# Reading a nanobody interface on YlmC

A methionine sits on a strand of the target, near loops that carry a cysteine, a pair of aspartates and a tyrosine. The target is the sporulation protein YlmC from Halobellus, a member of the PRC-barrel domain family, and the binder is a nanobody.

Target sequence: MPNELAENLSGKEVMTSNGTYIGELHNIQMDVKTGTIGDLYVSPFENVRPEQHRFETTTDEGQQKFAIPVSRVKSVDDCVVVQQ

Starting nanobody: QVQLVESGGGLVQPGGSLRLSCVASGFSKATFPYYRFGWFRQAPGKEREGLSRIGASDGGDTSYSDSVKGRFTISRDNAKNTVYLQMNSLKPEDTAVYYCARVYSSTFSVSNVKYWGQGTQVTVSS

Here is the predicted structure of the unmutated complex.
């Protein structure tokens, strides 16, 4: 795939482009009908506030997660870097 | 596998200088500039203490503990995945094992370290 947002990205660290650690990639939303990737769900690092980074939140498995649009992803390699 | 490997330690006289290097493997060139790093040290019988920290992208911000400010300089070379600590005006109380670390935040607390290096011994003695 030209995008590296497949399931092997689960568990990767997620950081902002200015180096702030925000948490770990938990899951990736996919539109089953079109196969397109939507939001990334991130398990937050302790004390990271979503409003400081303009992250939406959602509840997944009874826990709060950050929901980050794939359009904010700046780099994917050993970690996921999202645009601040 | 992430590894941080320090080098450049050794025996030096008081007033002398050493330059430590920390080569980071397991980090990609594309993402290395976004990581934050720090230098810590541990003298025999003492707790590990933070000395210096360098922020993301080409060393945008740096900070130092009071004990080393003005004598030590942290820097990085993102093309080489390497972090440096230049140590000048060394004193016997600087004798310790020095550690490079990947850190989560701007604080000098050991609780903010994600990965530790192996350590390199610095001994300041006449």
């Amino acid at each position: 795939m030209p995008n590296e947002l497949a399931e092997n990205l689960s568990g990767k660290e997620v950081m902002t482009s200015n180096g702030t650690y925000i948490g770990e990639l938990h899951n990736i939303q996919m539109d089953v009908k079109t196969g397109t990737i939507g939001d990334l769900y991130v398990s937050p690092f302790e004390n990271v506030r979503p409003e400081q980074h303009r992250f939406e939140t959602t509840t997944d498995e009874g826990q709060q997660k950050f929901a980050i649009p794939v359009s904010r992803v700046k780099s994917v390699d050993d970690c996921v870097v999202v645009q601040q | 596998q992430v590894q941080l490997v320090e080098s450049g330690g050794g025996l030096v006289q008081p007033g002398g200088s050493l330059r430590l290097s920390c080569v980071a493997s397991g980090f990609s060139k594309a993402t290395f500039p976004y990581y934050r790093f720090g230098w810590f040290r541990q003298a025999p019988g003492k707790e590990r203490e933070g000395l210096s920290r360098i922020g993301a992208s080409d060393g945008g911000d740096t900070s130092y503990s009071d004990s080393v400010k003005g004598r030590f300089t942290i820097s990085r070379d993102n093309a080489k995945n390497t972090v440096y600590l230049q140590m000048n005006s060394l004193k016997p109380e600087d004798t310790a094992v020095y550690y490079c670390a990947r850190v989560y935040s701007s604080t000098f607390s050991v609780s903010n370290v994600k990965y530790w290096g192996q350590g390199t011994q610095v001994t300041v003695s006449s």

All structures and effects on binding here are computed predictions, not laboratory measurements. Numbering runs sequentially along each chain rather than following an antibody scheme, and residues belong to the binder unless marked as the target's. Each step alters the working design, meaning the best variant so far, within its binding loops CDR1, CDR2 and CDR3.

## Ala30→Arg and Lys114→Arg

The starting nanobody has no reliable pose, so the contacts of Ala30 in CDR1 and Lys114 in CDR3 are unknown. Should we expect two arginines to leave binding intact, or alter it?

Alter it, for the better, in the prediction, and both are carried forward. Arg30 rests against target Ser75, while Arg114 forms salt bridges with target Glu13 and Glu24. Arginine plausibly suits this acidic surface, though neither change can be credited alone.

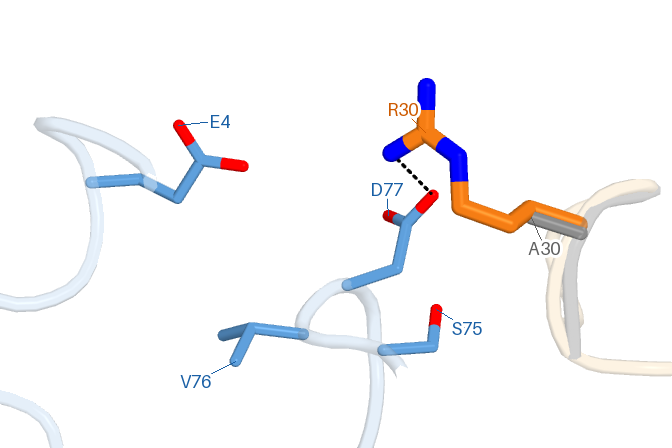
Ala30→Arg is shown with the old side chain gray, the new one orange, and target Glu4, Ser75, Val76 and Asp77 blue. Throughout, dashed lines are the polar contacts of just the one model drawn; a bond that most other predictions lack is treated as absent in the text.

## Tyr104→Phe and Tyr115→His

In CDR3, Tyr104 lies against target Tyr21 and Phe45, and Tyr115 grazes target Glu13. Is binding lost with these changes?

No, predicted binding is about the same, and the working design stays. Phe104 keeps both aromatic partners, while His115 makes no lasting contact. The ring at 104 seems to matter more than its hydroxyl.

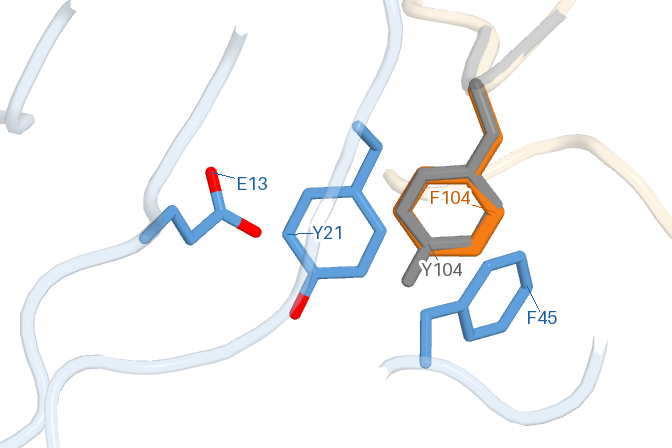
Tyr104→Phe is shown with target Glu13, Tyr21 and Phe45.

## Arg36→Val and Ala56→Ser

Arg36 in CDR1 touches target Gly19 and hydrogen-bonds to the backbone of target Asn18, a residue that Ala56 in CDR2 also touches. Which direction does predicted binding move?

Upward, and both changes are kept. Val36 still meets target Gly19, while Ser56 stays against target Asn18 and adds a hydrogen bond to the backbone of target Ser17. Compact side chains may fit this loop more comfortably than a long arginine.

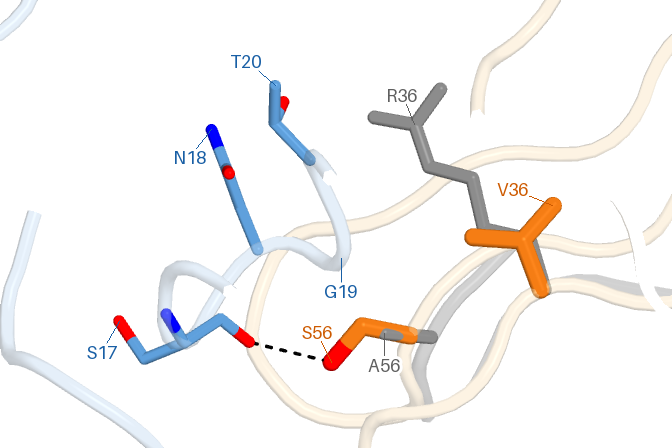
Ala56→Ser and Arg36→Val are shown with target Ser17, Asn18, Gly19 and Thr20.

## Tyr34→Gln and Ser56→Gln

Tyr34 in CDR1 covers target Ser17 and Val81, and Ser56 holds target Ser17 and Asn18. Do two glutamines leave binding better or worse than in the working design?

Far worse, by prediction, with no reliable pose. Losing the ring's broad surface or crowding the loop at 56 could be responsible.

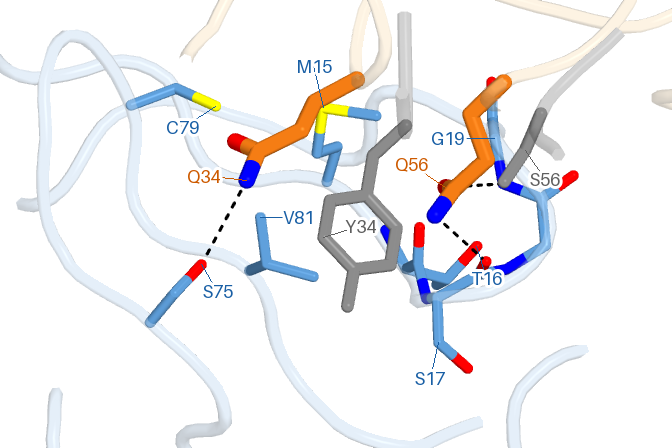
Tyr34→Gln and Ser56→Gln are shown with target residues including Ser17, Asn18 and Val81.

## Tyr35→Ala and Asp58→Glu

Tyr35 in CDR1 contacts target Met15, Asp78 and Cys79, hydrogen-bonding to the aspartate. Asp58 in CDR2 touches target Ser17 and forms a salt bridge with target Lys74. True or false: these changes would boost affinity.

False; predicted affinity goes down. Glu58 keeps the salt bridge, but Ala35 hardly reaches target Met15, and Arg102 loses its bridge to target Glu13. Alanine probably covers the methionine poorly, even though Tyr34 now touches it.

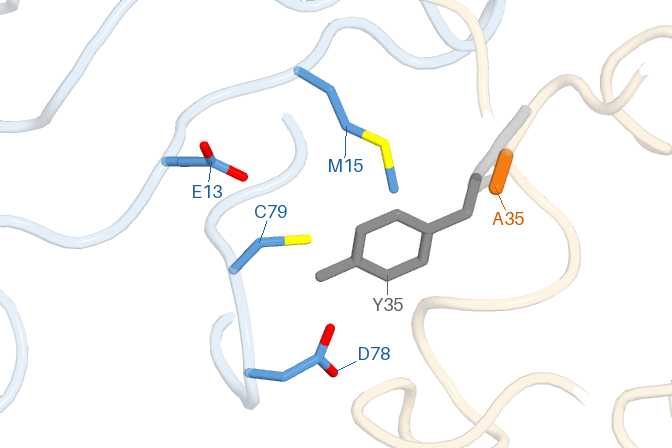
Tyr35→Ala is shown with target Glu13, Met15, Asp78 and Cys79.

## Tyr35→Leu, Asp58→Glu, Val103→Leu and Arg114→Lys

Tyr35 again starts against target Met15, Asp78 and Cys79, and Asp58 against target Ser17 and Lys74. In CDR3, Val103 has no stable contact and Arg114 pairs with target Glu13. Should we expect binding to hold or shift?

Shift, greatly for the better, in the prediction, and all four changes enter the working design. Leu35 rests on target Met15, Glu58 pairs with target Lys74, Leu103 brushes target Gly19, and Lys114 lies against target Tyr21. Phe27, Arg30 and Ser105 gain contacts with target Cys79, Asp77 and Thr20, respectively. Leucine may cover the methionine while letting neighbors settle closer, but its contribution is not isolated.

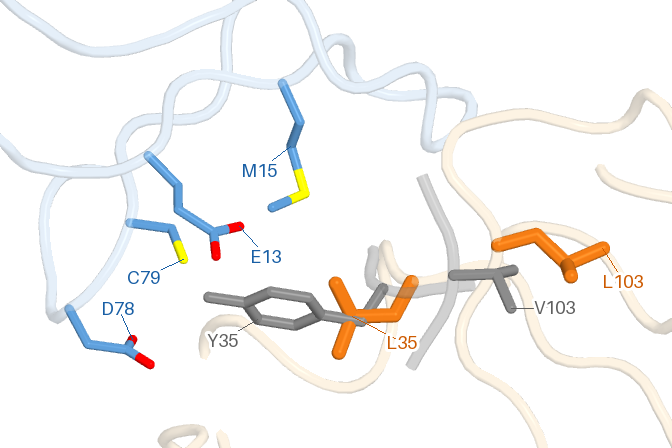
Tyr35→Leu and Val103→Leu are shown with target Glu13, Met15, Asp78 and Cys79.

## Gly26→Asp, Arg30→Tyr, Thr31→Glu and Tyr104→Asn

In CDR1, Gly26 grazes target Asp78, Arg30 touches target Ser75 and pairs with target Asp77, and Thr31 contacts target Asp78 and Cys79. Tyr104 meets target Tyr21 and Phe45. Is binding lost with these changes?

Yes, predicted binding declines sharply, and no dependable pose remains. Likely causes include new negative charges beside the target's aspartates and the loss of a salt bridge and aromatic packing.

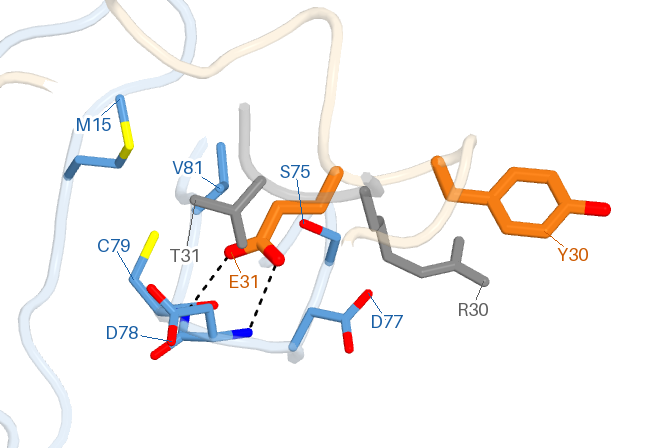
Thr31→Glu and Arg30→Tyr are shown with target residues including Ser75, Asp77, Asp78 and Cys79.

## Lys29→Ser, Ser57→Ala, Phe108→Leu and Lys114→Asp

Of these residues, spread over all three loops, only Lys114 has a steady partner, target Tyr21. Which direction does predicted binding move?

Steeply downward. None of the replacements holds a contact, and Phe27 leaves target Cys79. Asp114 may be too short for the tyrosine and repelled by target Glu13, although the other changes could affect loop shape.

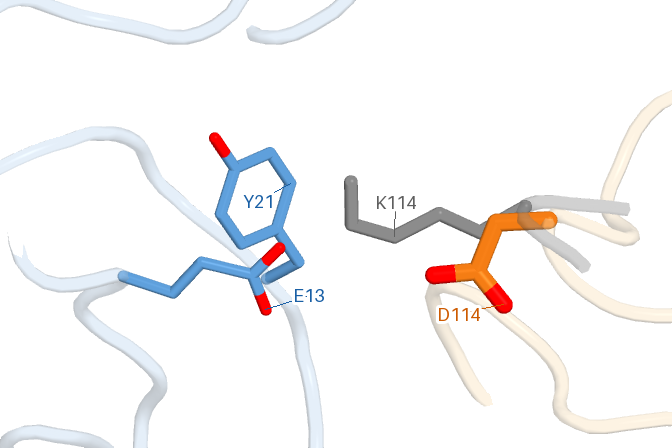
Lys114→Asp is shown with target Glu13 and Tyr21.

## Ser105→Thr and Lys114→Arg

Ser105 in CDR3 sits against target Thr20, and Lys114 against target Tyr21. Does this pair leave binding better or worse?

Worse, as modelled. Arg114 keeps target Tyr21 and adds a salt bridge to target Glu13, but Thr105 only skims target Thr20. Threonine's extra methyl may fit poorly, and an added salt bridge evidently guarantees no gain.

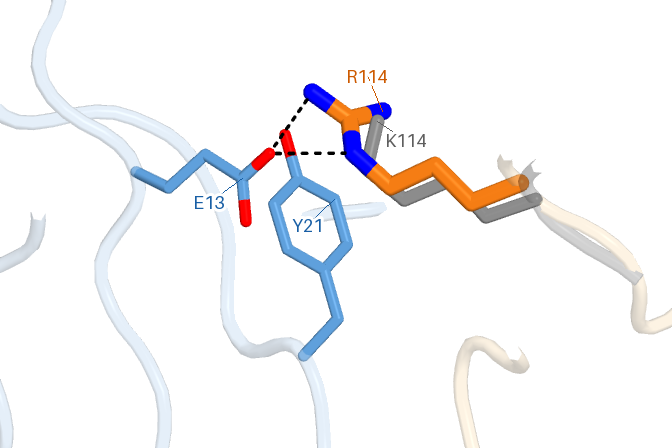
Lys114→Arg is shown with target Glu13 and Tyr21.

## Pro33→Ser and Leu35→Ala

Pro33 in CDR1 has no lasting contact, while Leu35 covers target Met15. True or false: these changes would raise affinity.

False; computed affinity falls a long way. Ala35 scarcely reaches the methionine, and although other contacts form, Phe27, Arg102 and Tyr104 lose target Cys79, Glu13 and Phe45, respectively. Reduced hydrophobic cover is a likely cause, and removing proline may also loosen the loop.

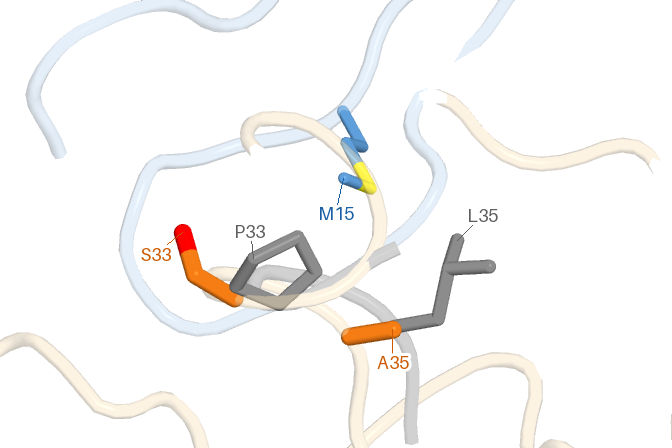
Leu35→Ala and Pro33→Ser are shown with target Met15.

## Phe27→His, Ser56→Gly, Tyr104→Phe and Tyr115→Trp

Phe27 in CDR1 touches target Cys79, and Tyr104 meets target Tyr21 and Phe45. Ser56 and Tyr115 hydrogen-bond to target Ser17 and Glu13, respectively. Should we expect binding to stay intact or move?

Move, for the worse, by prediction. His27 hydrogen-bonds to target Asp78 and Phe104 keeps its partners, but Gly56 loses contact and Trp115 merely brushes target Glu13. The lost interactions may outweigh the new ones, which include a bond from Glu58 to target Ser17.

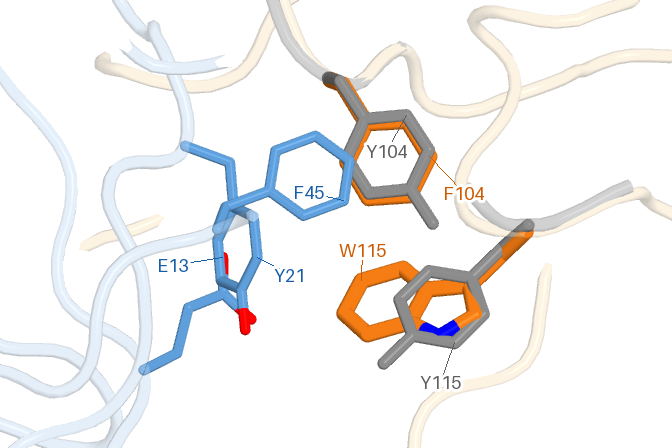
Tyr104→Phe and Tyr115→Trp are shown with target Glu13, Tyr21 and Phe45.

## Thr31→Tyr and Ser105→His

Thr31 hydrogen-bonds to target Asp78 and touches target Cys79, while Ser105 meets target Thr20. Is binding lost with larger side chains here?

Yes, modelled binding declines steeply. Tyr31 spreads over target Asp77, Asp78, Cys79 and Val81, bonding to the backbone, while His105 only grazes target Thr20. Phe27 loses target Cys79 and Ser28 loses a hydrogen bond to target Asp78, suggesting that the added bulk displaces useful neighbors.

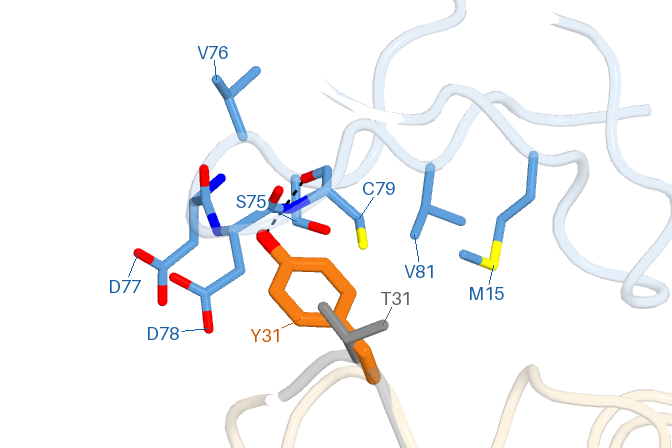
Thr31→Tyr is shown with target residues including Asp77, Asp78, Cys79 and Val81.

## Thr31→Val, Pro33→Phe, Leu35→Ser and Ser105→Asp

Thr31 contacts target Asp78 and Cys79, Leu35 covers target Met15, Ser105 meets target Thr20, and Pro33 has no regular partner. Which way does predicted binding go?

Downward. The pose shifts, putting Val31 against target Glu13 and Cys79. Phe33 finds no partner, Ser35 hardly reaches target Met15, and Asp105 keeps target Thr20. Losing threonine's hydrogen bond and leucine's packing probably contributes.

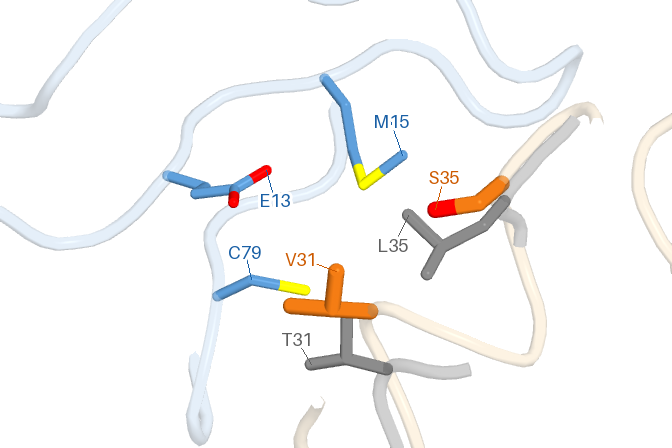
Thr31→Val and Leu35→Ser are shown with target Glu13, Met15 and Cys79, the old binder laid onto the new pose.

## Arg30→Ile, Leu35→Ser, Gly59→Thr and Thr107→Ala

Arg30 engages target Ser75 and Asp77, and Leu35 covers target Met15. Gly59 in CDR2 and Thr107 in CDR3 lack stable contacts. Is binding better or worse with this set?

Much worse, in the prediction. Ile30 and Ser35 retain only glancing contacts, Thr59 brushes target Asn18, and Ala107 stays unengaged. The likely cost is giving up the salt bridge to target Asp77 along with hydrophobic packing.

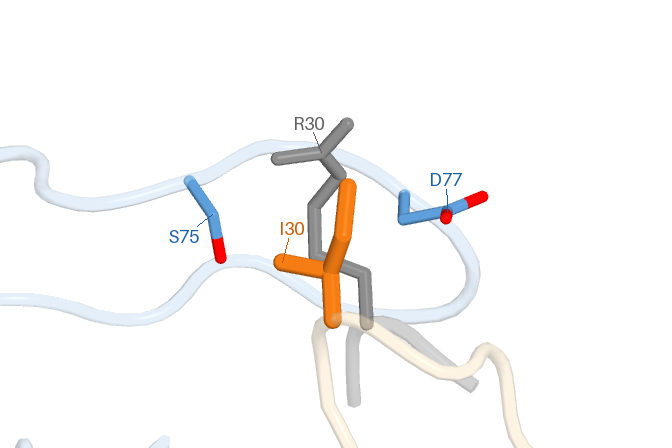
Arg30→Ile is shown with target Ser75 and Asp77.

## Tyr34→Gln and Leu35→Phe

Tyr34 lies over target Ser17 and Val81, beside Leu35 on target Met15. True or false: this pair would strengthen binding.

False; predicted affinity drops sharply, leaving no trustworthy pose. Both variants with Gln34 fare this way, which points toward the missing tyrosine, though Phe35 may also be too bulky.

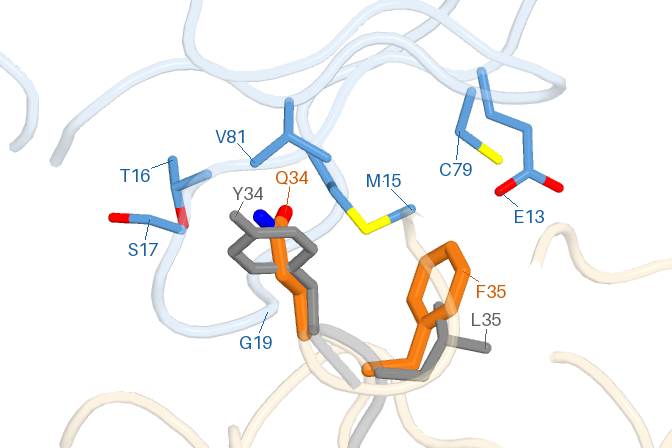
Tyr34→Gln and Leu35→Phe are shown near target Met15, Ser17 and Val81, the variant laid onto the earlier design's pose.

## Arg30→Lys and Val36→Ala

Arg30 touches target Ser75 and forms a salt bridge with target Asp77, while Val36 rests on target Gly19. Should we expect these changes to preserve binding or alter it?

Alter it, for the worse, as computed. Lys30 touches target Asp77 without the bridge, Ala36 scarcely meets target Gly19, and Ser105 loses target Thr20. Charge alone may not replace arginine's geometry, and alanine may be too small.

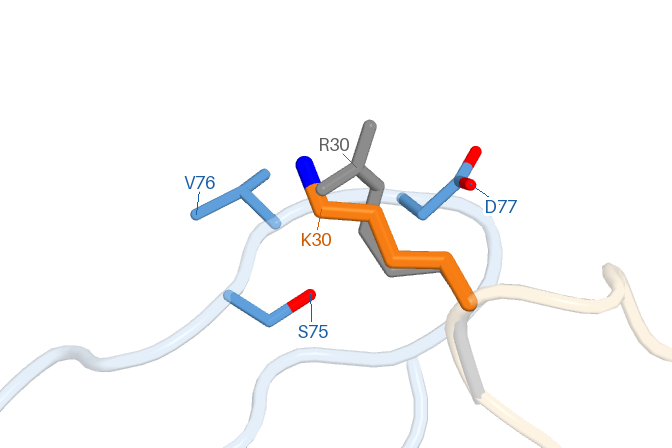
Arg30→Lys is shown with target Ser75, Val76 and Asp77.

## Thr31→Val and Ser105→Asp

Thr31 hydrogen-bonds to target Asp78 and touches target Cys79, and Ser105 sits against target Thr20. Is binding lost with just this pair?

Yes, predicted binding declines greatly. Both replacements keep their packing, but valine lacks the bonding hydroxyl, and Arg30 no longer lies against target Asp77. Extra negative charge may also hurt. The contacts do not explain why these changes cost less alongside Pro33→Phe and Leu35→Ser.

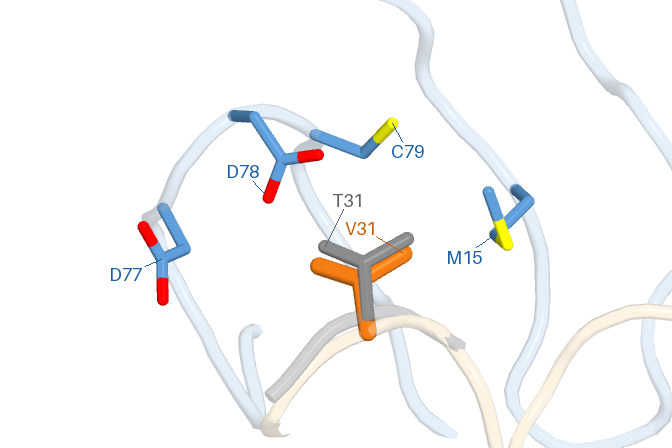
Thr31→Val is shown with target Met15, Asp77, Asp78 and Cys79.

## Tyr34→Asn and Tyr104→Gln

Tyr34 covers target Ser17 and Val81. Tyr104 lies against target Phe45 and Tyr21, sharing a backbone hydrogen bond with the latter. Do two amides leave binding better or worse?

Far worse, as modelled. Asn34 keeps target Val81 and bonds to the backbone of target Ser17 and Gly19. Gln104 retains its backbone bond and target Phe45 but loses packing against target Tyr21. New hydrogen bonds apparently cannot replace the aromatic surfaces.

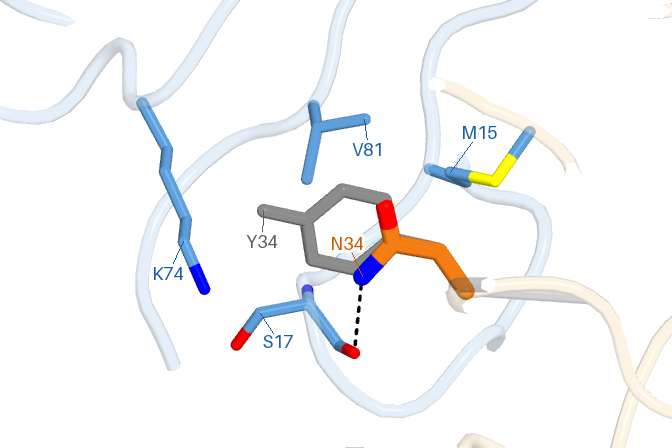
Tyr34→Asn is shown with target Met15, Ser17, Lys74 and Val81.

## Arg30→Ile, Leu35→Ser, Ser105→Thr and Lys114→Glu

Arg30 engages target Ser75 and Asp77, while Leu35, Ser105 and Lys114 meet target Met15, Thr20 and Tyr21, respectively. Wait for the prediction: is binding better or worse than in the working design?

Far worse, and the model finds no reliable pose. A lost salt bridge, less hydrophobic cover and a negative charge near target Glu13 could all contribute.

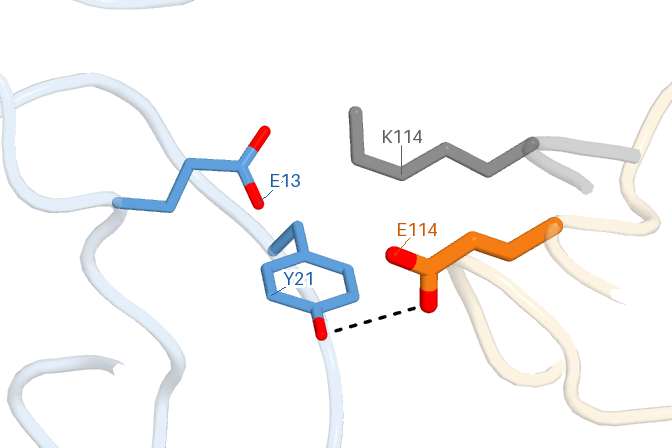
Lys114→Glu is shown with target Glu13 and Tyr21.

## The resulting design and what this target wants

The best variant is the one formed by Tyr35→Leu, Asp58→Glu, Val103→Leu and Arg114→Lys, which restores the starting lysine. It also carries Ala30→Arg, Arg36→Val and Ala56→Ser, and it is predicted to bind far better than the starting nanobody.

Final sequence: QVQLVESGGGLVQPGGSLRLSCVASGFSKRTFPYLVFGWFRQAPGKEREGLSRIGSSEGGDTSYSDSVKGRFTISRDNAKNTVYLQMNSLKPEDTAVYYCARLYSSTFSVSNVKYWGQGTQVTVSS

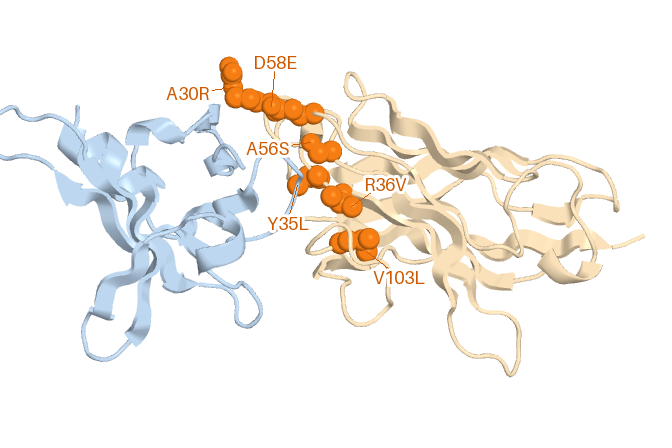
The whole final complex is shown with the target pale blue, the binder pale orange, and side chains that differ from the start as orange spheres.

Because the changes came in groups, preferences at single positions are inferences. In CDR1, the predictions favor Ser28, Arg30 and Thr31 as hydrogen-bond and charge partners for target Asp77 and Asp78, with Phe27 against target Cys79. They also favor an aromatic ring at 34 over target Ser17 and Val81, a medium hydrophobic leucine at 35 on target Met15, and a compact valine at 36 against target Gly19.

In CDR2, the favored design has a small hydroxyl side chain at 56 for the backbone of target Ser17, and an acid at 58 for target Lys74. In CDR3, it has a ring at 104 for target Tyr21 and Phe45, a small serine at 105 for target Thr20, and lysine at 114 along target Tyr21, while Arg102 and Tyr115 hold target Glu13.

The predictions disfavor acids near the target's own acidic residues, very small side chains at 35, amides in place of the rings at 34 and 104, and added bulk at 31 or 105, even when a variant gains new contacts.